The target was a bacterial glutaredoxin family protein.

Target sequence: MTSILKPKVYMKSTCPFCFKFLLFLSEAGLLEQFEIISADGNDDAEMDKYREFLQEETGQAASFPTVEIAPGEYLADSDVLIDYFAAKHEIDKTSLQTLAYYLQGPFKAQISLFKENRALKEQLGS

Starting nanobody, numbered sequentially along the chain: QVQLVESGGGLVQPGRSLRLSCAASGYTYSIKYAAWYRQAPGKQRELVASIFGSETPIYADSVKGRFTISRDNGKNTVYLQMNSLKPEDTAVYYCNVNGLKYWGQGTQVTVSS

Co-folded model of the target and the binder:
């Protein structure tokens, strides 16, 4: 018998992939079913603590968001998480208009700007 | 280092079957979630099938009734049985376990007459 415990979501506050998953949970009406553990992405010491914890628990470099779905059982990757919870709760992802707006616009733009910034910094540091 | 290795792909005629395998080596944690994704040229990677714990497996509508996901935790291996293959199933197939960021090279499935 599986214990009924809230899954824990480990988030990084500055991460657009974390907001993608948070927005999915909120728009799908699932948010209250989760315990949200949000690390301050601007606090290196706090981030190092959570990175070390998640690396030990999952066997890979820390990824955000990551959900502890059952005690000691972790699932990572925002797209995998959305697919899993959408199917589990019979959510029609095409009905989530706010999430679609975010993904098609602000999310895509933010990722593009992040990649450009990283590439420019590498040129300057090389 | 954790490695995922997909195998079992190939060129087959429509209506035939293939069985894909995914071996997870160097990974000692329990596999509770396993999934098969596919990506055709010029398209986004899409979920084909997934299984978590003892829950009923999940399938994309386009493969329901034709594909079956299974796993053997004793061998750290995930399978995808693909029956009644169609040209639309042509893609590179990737497995994922536990949402890990490790992805294999994939295995090509080509369904063509």
């Amino acid at each position: 018998m599986t214990s009924i415990l809230k899954p824990k979501v480990y988030m990084k506050s500055t991460c657009p992939f974390c907001f993608k998953f948070l927005l999915f949970l909120s728009e799908a009406g699932l948010l209250e079913q989760f315990e949200i553990i949000s690390a301050d992405g601007n606090d290196d010491a706090e981030m190092d603590k959570y990175r070390e914890f998640l690396q030990e628990e999952t066997g890979q470099a820390a990824s955000f968001p990551t959900v502890e779905i059952a005690p000691g059982e972790y699932l990572a990757d925002s797209d995998v998480l959305i697919d899993y919870f959408a199917a589990k709760h019979e959510i029609d992802k095409t009905s989530l208009q706010t999430l679609a707006y975010y993904l098609q616009g602000p999310f895509k733009a933010q990722i593009s700007l992040f990649k450009e910034n990283r590439a420019l910094k590498e040129q300057l540091g090389s | 280092q954790v490695q995922l290795v997909e195998s079992g792909g190939g060129l087959v005629q429509p209506g035939r079957s293939l069985r894909l395998s995914c071996a997870a080596s160097g990974y000692t944690y329990s596999i509770k979630y396993a999934a098969w994704y596919r990506q055709a040229p010029g398209k986004q990677r899409e979920l084909v099938a997934s299984i978590f714990g003892s829950e009923t497996p999940i399938y994309a509508d386009s493969v329901k009734g034709r594909f079956t996901i299974s796993r053997d935790n004793g061998k750290n291996t995930v399978y995808l049985q693909m029956n009644s293959l169609k040209p639309e199933d042509t893609a590179v197939y990737y497995c994922n376990v536990n949402g890990l960021k490790y992805w294999g090279q994939g295995t090509q499935v080509t369904v063509s007459s």

Nothing was measured in the lab: every structure and every effect described here came from computation.

## Mutant 1: K101P

K101P, in the binder's CDR3, was disfavored by the calculation. In the parent, the backbone of K101 hydrogen-bonded to Q60 in a target loop, whereas the mutant could not be placed reliably on the target. Proline lacks an amide hydrogen and restricts the backbone, and either property may have disturbed CDR3 in this setting.

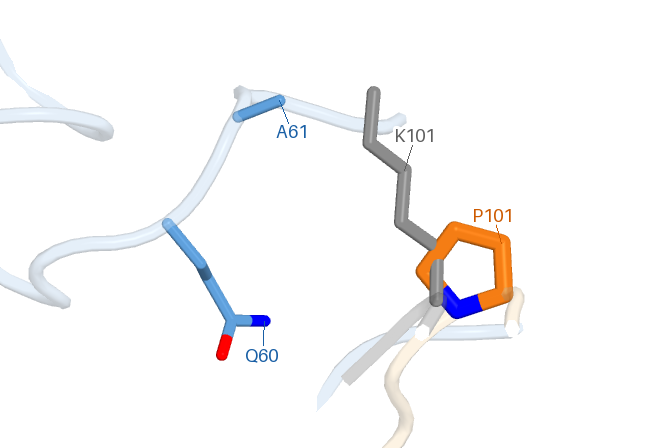
K101P near target Q60 and A61, with the old side chain in gray, the new one in orange and target residues in blue. Throughout, dashed lines are the polar contacts of just the one model drawn; the text follows the consensus of the predictions, so the two can differ.

## Mutant 2: G99T

G99T, also in CDR3, was predicted to weaken binding greatly. The parent's glycine lay close to target Q60, L75, A76, D77 and V80 while only grazing them. With threonine, no dependable complex emerged. A branched side chain probably had too little room there, or the loop needed a backbone shape that glycine adopts more easily.

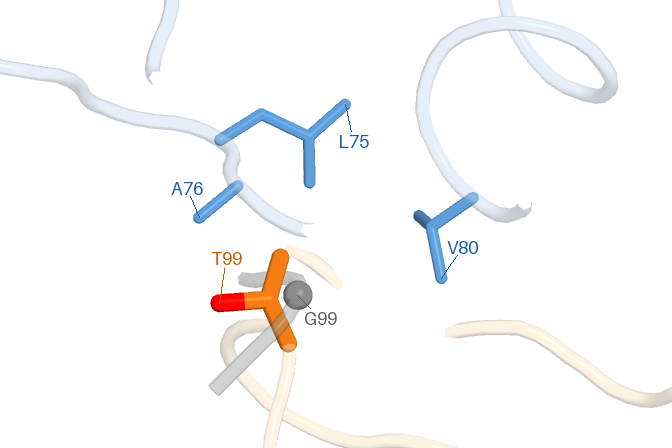
G99T beside target L75, A76 and V80.

## Mutant 3: I58L

I58L left the modelled interface about as good as before. This CDR2 isoleucine rested against A87 on a target helix, and leucine kept that contact while also reaching K88. The site apparently accepted either hydrophobic shape, but the added contact brought no clear benefit, and the parent was retained.

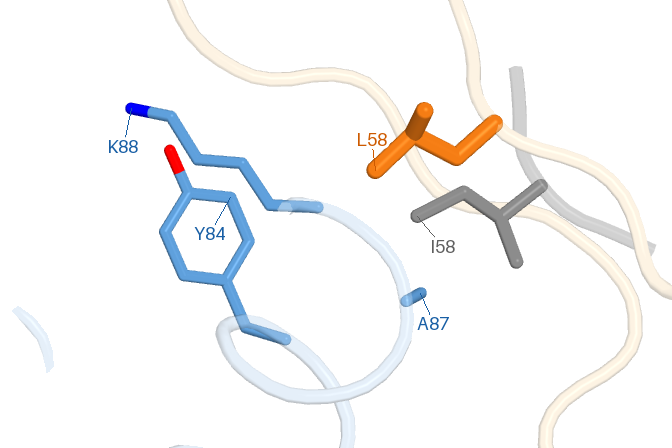
I58L with target Y84, A87 and K88.

## Mutant 4: Y33M+L100T

With Y33M+L100T, the modelled interface deteriorated sharply. The binder's Y33, in CDR1, had covered a hydrophobic patch of target L75, V80 and Y84, while L100 in CDR3 leaned on target Q60. The mutant had no convincing binding mode. Flexible methionine may have been a poor substitute for a flat ring, though the threonine could also have been responsible.

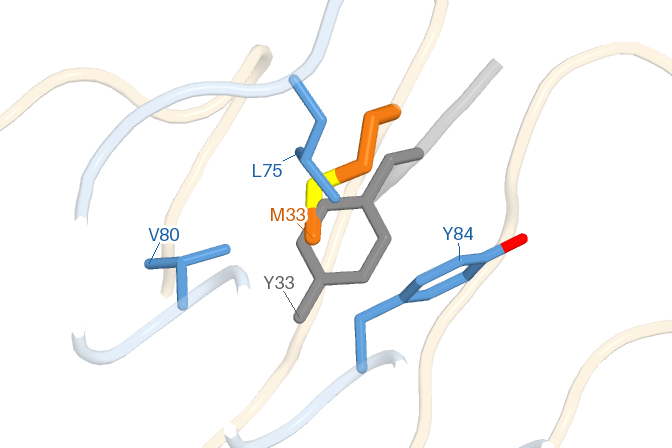
Y33M with target L75, V80 and Y84.

## Mutant 5: L100S+Y102R

The CDR3 pair L100S+Y102R was predicted to weaken binding. Both original side chains had packed against target Q60. Serine merely brushed target D77, and arginine found no lasting partner. Hydrogen bonds elsewhere also disappeared, from binder Y29 to the target's E56 backbone, from N98 to target A76 and from K101 to target Q60. Removing the packing around Q60 seems to have loosened neighboring parts of the interface.

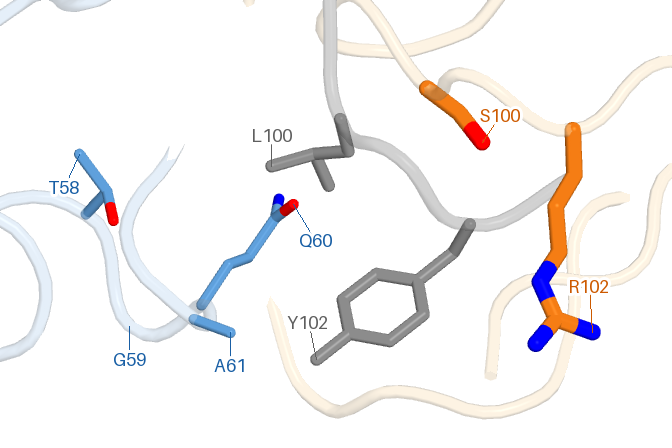
L100S+Y102R near target T58, G59, Q60 and A61.

## Mutant 6: Y27F+Y29I+Y33I

The calculation strongly disfavored Y27F+Y29I+Y33I, all in CDR1. The binder's Y27 had only skimmed target T58, but Y29 had hydrogen-bonded to the target's E56 backbone and lain along E57, T58 and G59. Y33 had covered the hydrophobic patch. With these hydroxyls and two of the rings gone, the mutant's placement became uncertain, and no single edit could be blamed.

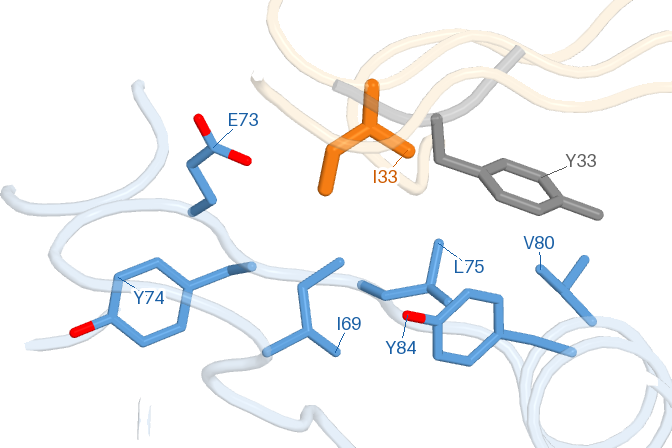
Y33I among target I69, E73, Y74, L75, V80 and Y84.

## Mutant 7: N98H

N98H, in CDR3, caused a large drop in predicted binding. The parent's N98 formed a backbone-to-backbone hydrogen bond with A76 on a target strand. Histidine has the same backbone groups, yet the mutant gave no reliable complex. Its bulkier ring may have prevented the close approach that such a bond requires.

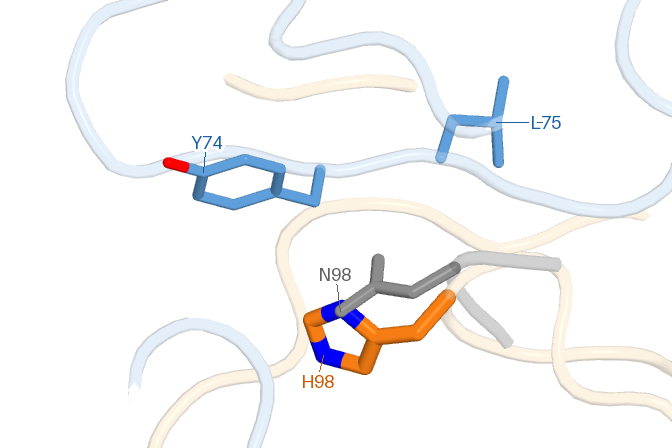
N98H beside target Y74 and L75.

## Mutant 8: K32H+F52Y+K101P

K32H+F52Y+K101P was strongly favored by the calculation and became the new parent. In CDR1, K32 had simply packed against target E73. Histidine kept that contact, added packing on Y74 and hydrogen-bonded to its backbone. In CDR2, tyrosine preserved the phenylalanine's packing on target I69 and Y84 and used its hydroxyl to bond to E73. Elsewhere, binder Y102 gained a hydrogen bond to target Q60, and I58 gained contact with target Y84 while Y33 lost it.

P101 made no persistent contact and had been disfavored alone. The gain therefore plausibly came from H32 and Y52 securing the target's E73–Y74 strand, although their shares, and any changed role for proline in this background, were not separated.

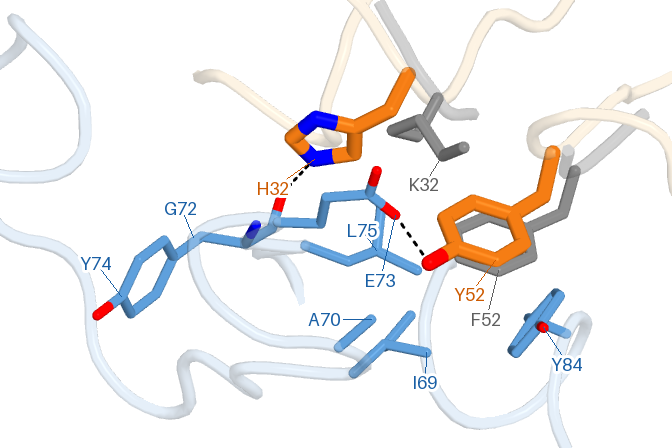
F52Y and K32H with target I69, A70, G72, E73, Y74, L75 and Y84.

## Mutant 9: Y52W

The modelled interface deteriorated with Y52W. Tryptophan in CDR2 spread over target I69, E73, L75 and Y84, but the tyrosine's hydrogen bond to E73 was gone. The binder's H32 also lost both its packing and its hydrogen bond with target Y74. The larger ring appeared to buy surface contact at the cost of well-placed polar bonds, so Y52 stayed.

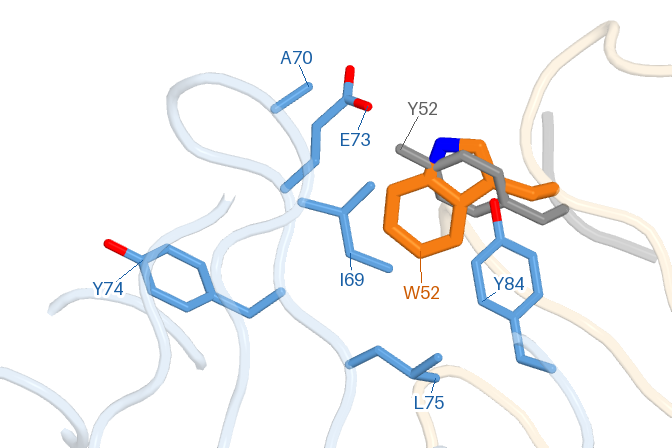
Y52W among target I69, A70, E73, Y74, L75 and Y84.

## Mutant 10: Y29S+H32L

Predicted binding fell steeply with Y29S+H32L, both in CDR1. The parent's Y29 had engaged target residues E56 to G59, and H32 had held E73 and Y74. No trustworthy arrangement was found for the mutant. Serine offers little packing surface, and a leucine side chain cannot hydrogen-bond, so two CDR1 attachments may have weakened together.

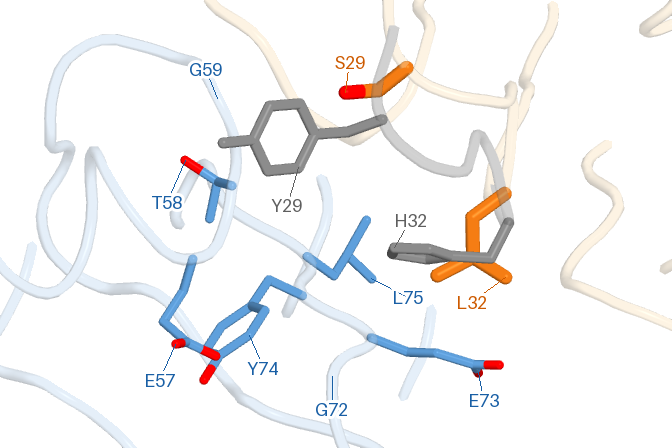
Y29S+H32L near target E57, T58, G59 and the stretch from G72 to L75.

## Mutant 11: G99V

G99V was heavily disfavored by the calculation. The CDR3 glycine still sat in light contact with target L75, A76, D77 and V80, and valine left the complex poorly defined. Valine resembles threonine in shape but is nonpolar, so their shared outcome pointed to bulk or backbone restriction, rather than polarity, as the likely problem.

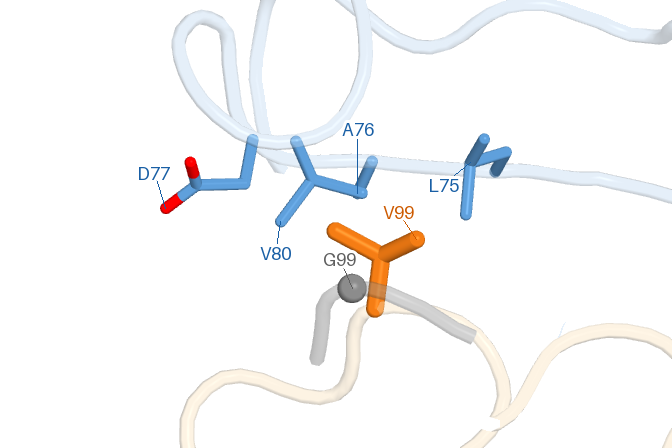
G99V laid onto the parent's pose, with target L75, A76, D77 and V80.

## Mutant 12: Y102H

Y102H was predicted to strengthen binding and was carried forward. Like tyrosine, the CDR3 histidine both packed against target Q60 and hydrogen-bonded to it. Framework Y37 of the binder gained packing on target V80, while I58 lost its contact with target Y84. The smaller ring may have let the nanobody settle differently, but the contacts did not clearly explain the gain.

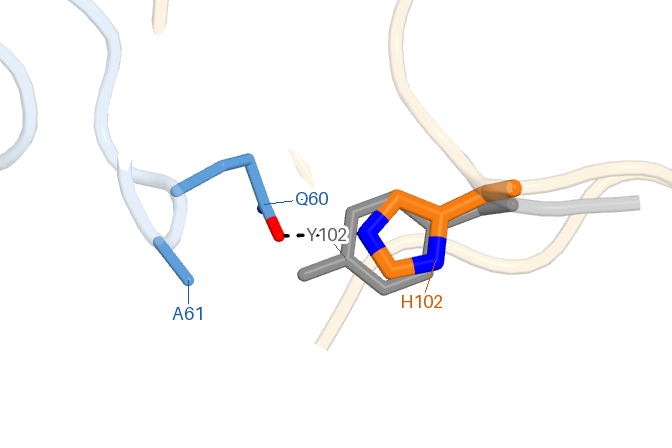
Y102H beside target Q60 and A61.

## Mutant 13: Y52F+H102N

The calculation disfavored Y52F+H102N. Phenylalanine in CDR2 packed against target I69, E73 and Y84 but had no hydroxyl to offer E73. In CDR3, asparagine hardly reached target Q60, which histidine had both packed against and bonded to. Either loss could have accounted for the decline, and neither edit was kept.

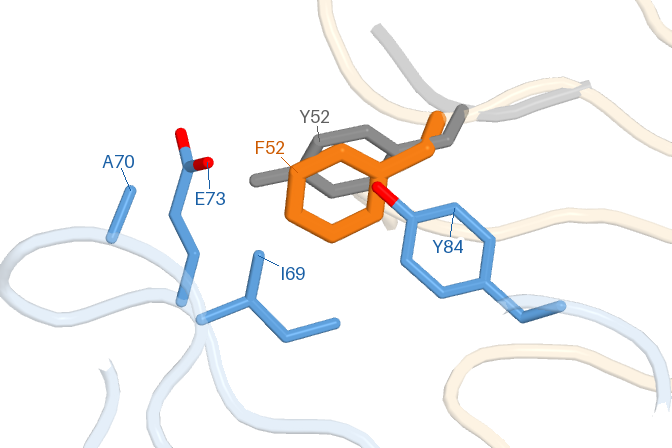
Y52F with target I69, A70, E73 and Y84.

## Mutant 14: Y29T+L100N

The modelled interface improved with Y29T+L100N, which became the parent. In CDR1, threonine exchanged the tyrosine's broad contact with target E56 to G59 for packing on T58 and a hydrogen bond to its backbone. In CDR3, asparagine packed against target Q60 as leucine had. The backbone of binder N98 gained a hydrogen bond to Q60, and P101 now rested on target A61 and S63.

In return, binder Y27 lost a hydrogen bond to the target's T58 backbone, and H102 lost its bond to target Q60. The two smaller polar residues may have let CDR3 sit closer to this target loop, but neither was tried alone.

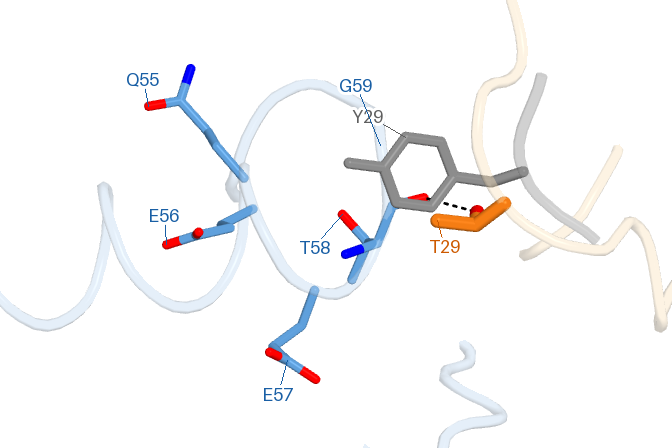
Y29T beside target residues Q55 to G59.

## Mutant 15: I58T+N98G+P101Q

I58T+N98G+P101Q was predicted to weaken binding severely. In the parent, CDR2 residue I58 touched target A87, the N98 backbone bonded to target Q60 and A76, and P101 lay on target A61 and S63. The mutant had no well-defined position on the target. Adding glycine while removing proline probably made CDR3 more flexible, and threonine offered A87 a less hydrophobic partner.

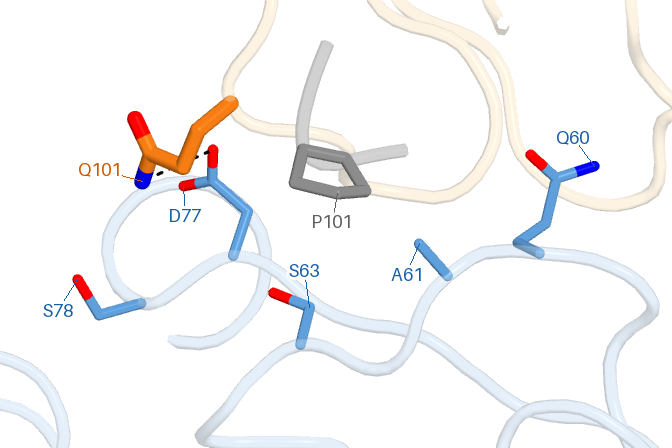
P101Q near target Q60, A61, S63, D77 and S78.

## Mutant 16: Y52F+E55W+G99I

The modelled interface deteriorated greatly with Y52F+E55W+G99I, and no reliable complex was obtained. The CDR2 edits removed the hydroxyl that bonded to target E73 and the carboxylate that engaged target Y84 and K88. Isoleucine also put a branched side chain at CDR3 position 99. Given the threonine and valine results, that edit alone might have sufficed, though it was not isolated.

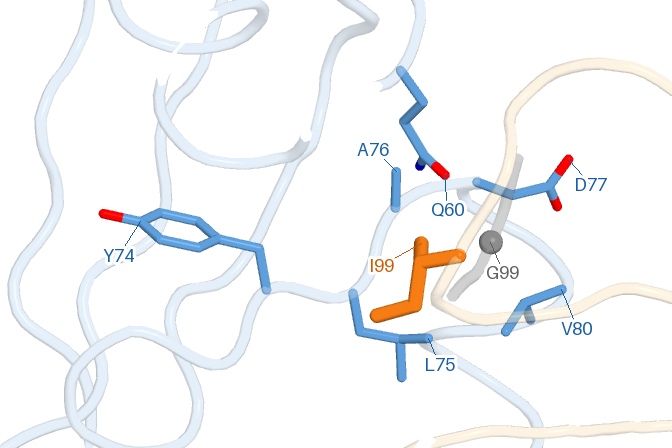
G99I laid onto the parent's pose, with target Q60, Y74, L75, A76, D77 and V80.

## Mutant 17: E55I

E55I, in CDR2, lowered predicted binding. Glutamate had hydrogen-bonded to Y84 and formed a salt bridge with K88 on the target helix, whereas isoleucine held no consistent contact. New packing of binder Y33 on target Y84, and of Y52 on target E73, did not compensate. The hydroxyl and positive charge on this part of the target evidently suited an acidic partner.

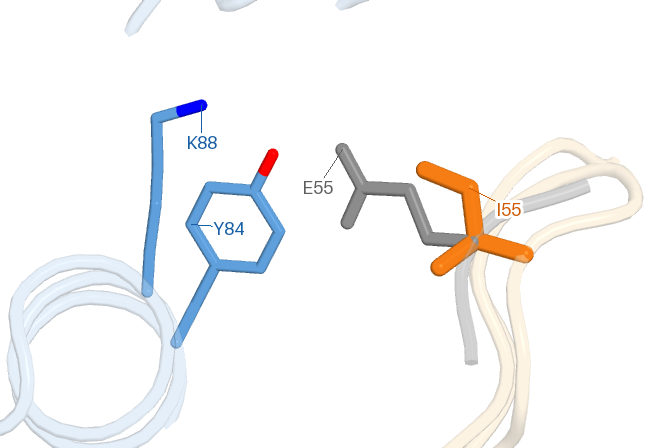
E55I with target Y84 and K88.

## Mutant 18: V97F

V97F left predicted binding essentially unchanged, and the parent was kept. At this position near the start of CDR3, both valine and phenylalanine made only glancing contact with target Q60. The binder's framework W103 lost its hydrogen bond to target D77 without an evident penalty. The extra bulk seemed to find nothing useful to pack against.

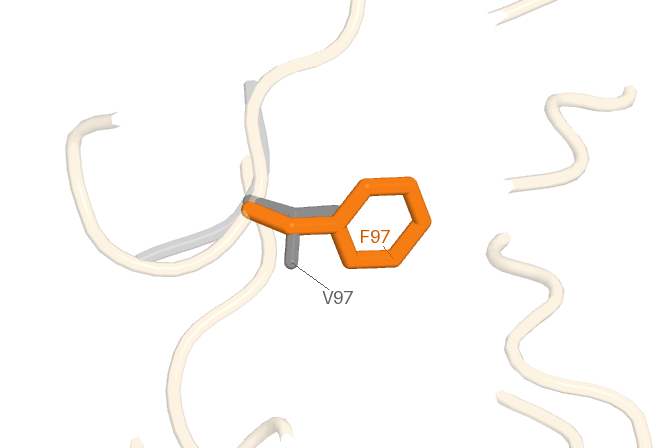
V97F, with no target residue close enough to be drawn.

## Mutant 19: Y27H+Y52F+N100F

The calculation strongly disfavored Y27H+Y52F+N100F. In CDR1, Y27 had hydrogen-bonded to target Q60, whereas histidine packed on G59. F52 in CDR2 kept contact with target Y84 but lost I69 and the bond to E73. In CDR3, F100 reached target T58 and A76 as well as Q60.

The nanobody shifted, and packing was lost between binder T29 and target T58, H32 and target Y74, and Y37 and target V80. The large ring at position 100 may have wedged it out of place, although the lost hydrogen bonds could also have contributed.

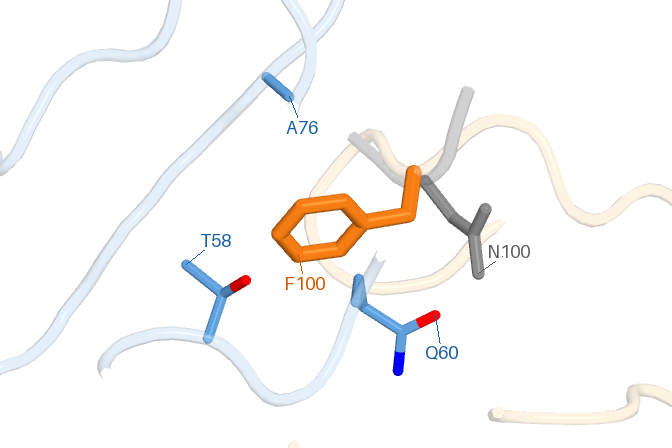
N100F with target T58, Q60 and A76.

## The resulting design

Mutant 14 was the best design overall, carrying Y29T+K32H+F52Y+L100N+K101P+Y102H relative to the start. Its interface was modelled with confidence, and its predicted binding was much stronger than that of the starting nanobody.

Final sequence: QVQLVESGGGLVQPGRSLRLSCAASGYTTSIHYAAWYRQAPGKQRELVASIYGSETPIYADSVKGRFTISRDNGKNTVYLQMNSLKPEDTAVYYCNVNGNPHWGQGTQVTVSS

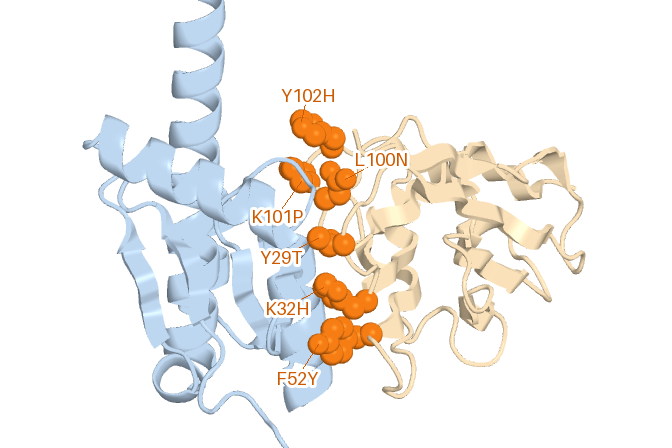
The final complex, with the target in pale blue, the binder in pale orange and side chains that differ from the start as orange spheres.

## What the predictions favored

Along the target's strands, the predictions favored rings that could also hydrogen-bond: binder H32 against the Y74 backbone, and Y52 packing on target I69 and Y84 while bonding to E73. Tryptophan at position 52 was disfavored, as was every combination that restored phenylalanine. Binder Y33 covered target L75 and V80, and both mutants replacing it fared badly, though each carried other edits.

On the target's D79–K88 helix, the calculation preferred acidic E55 to isoleucine opposite Y84 and K88. Binder position 58 accepted isoleucine or leucine against target A87. Framework Y37 and L47, which were never varied, met target D83.

Around target T58, Q60 and A76, the favored binder was compact. It kept G99 and N98, whose backbone bonded to Q60 and A76, and paired the small polar residues T29 and N100. Histidine was preferred to tyrosine at position 102, and P101 was accepted only in combination with other edits.

The changes to avoid, according to these predictions, were branched side chains at binder position 99, histidine at 98, and hydrophobic replacements that gave up the polar bonds to target E73, Y84 and K88.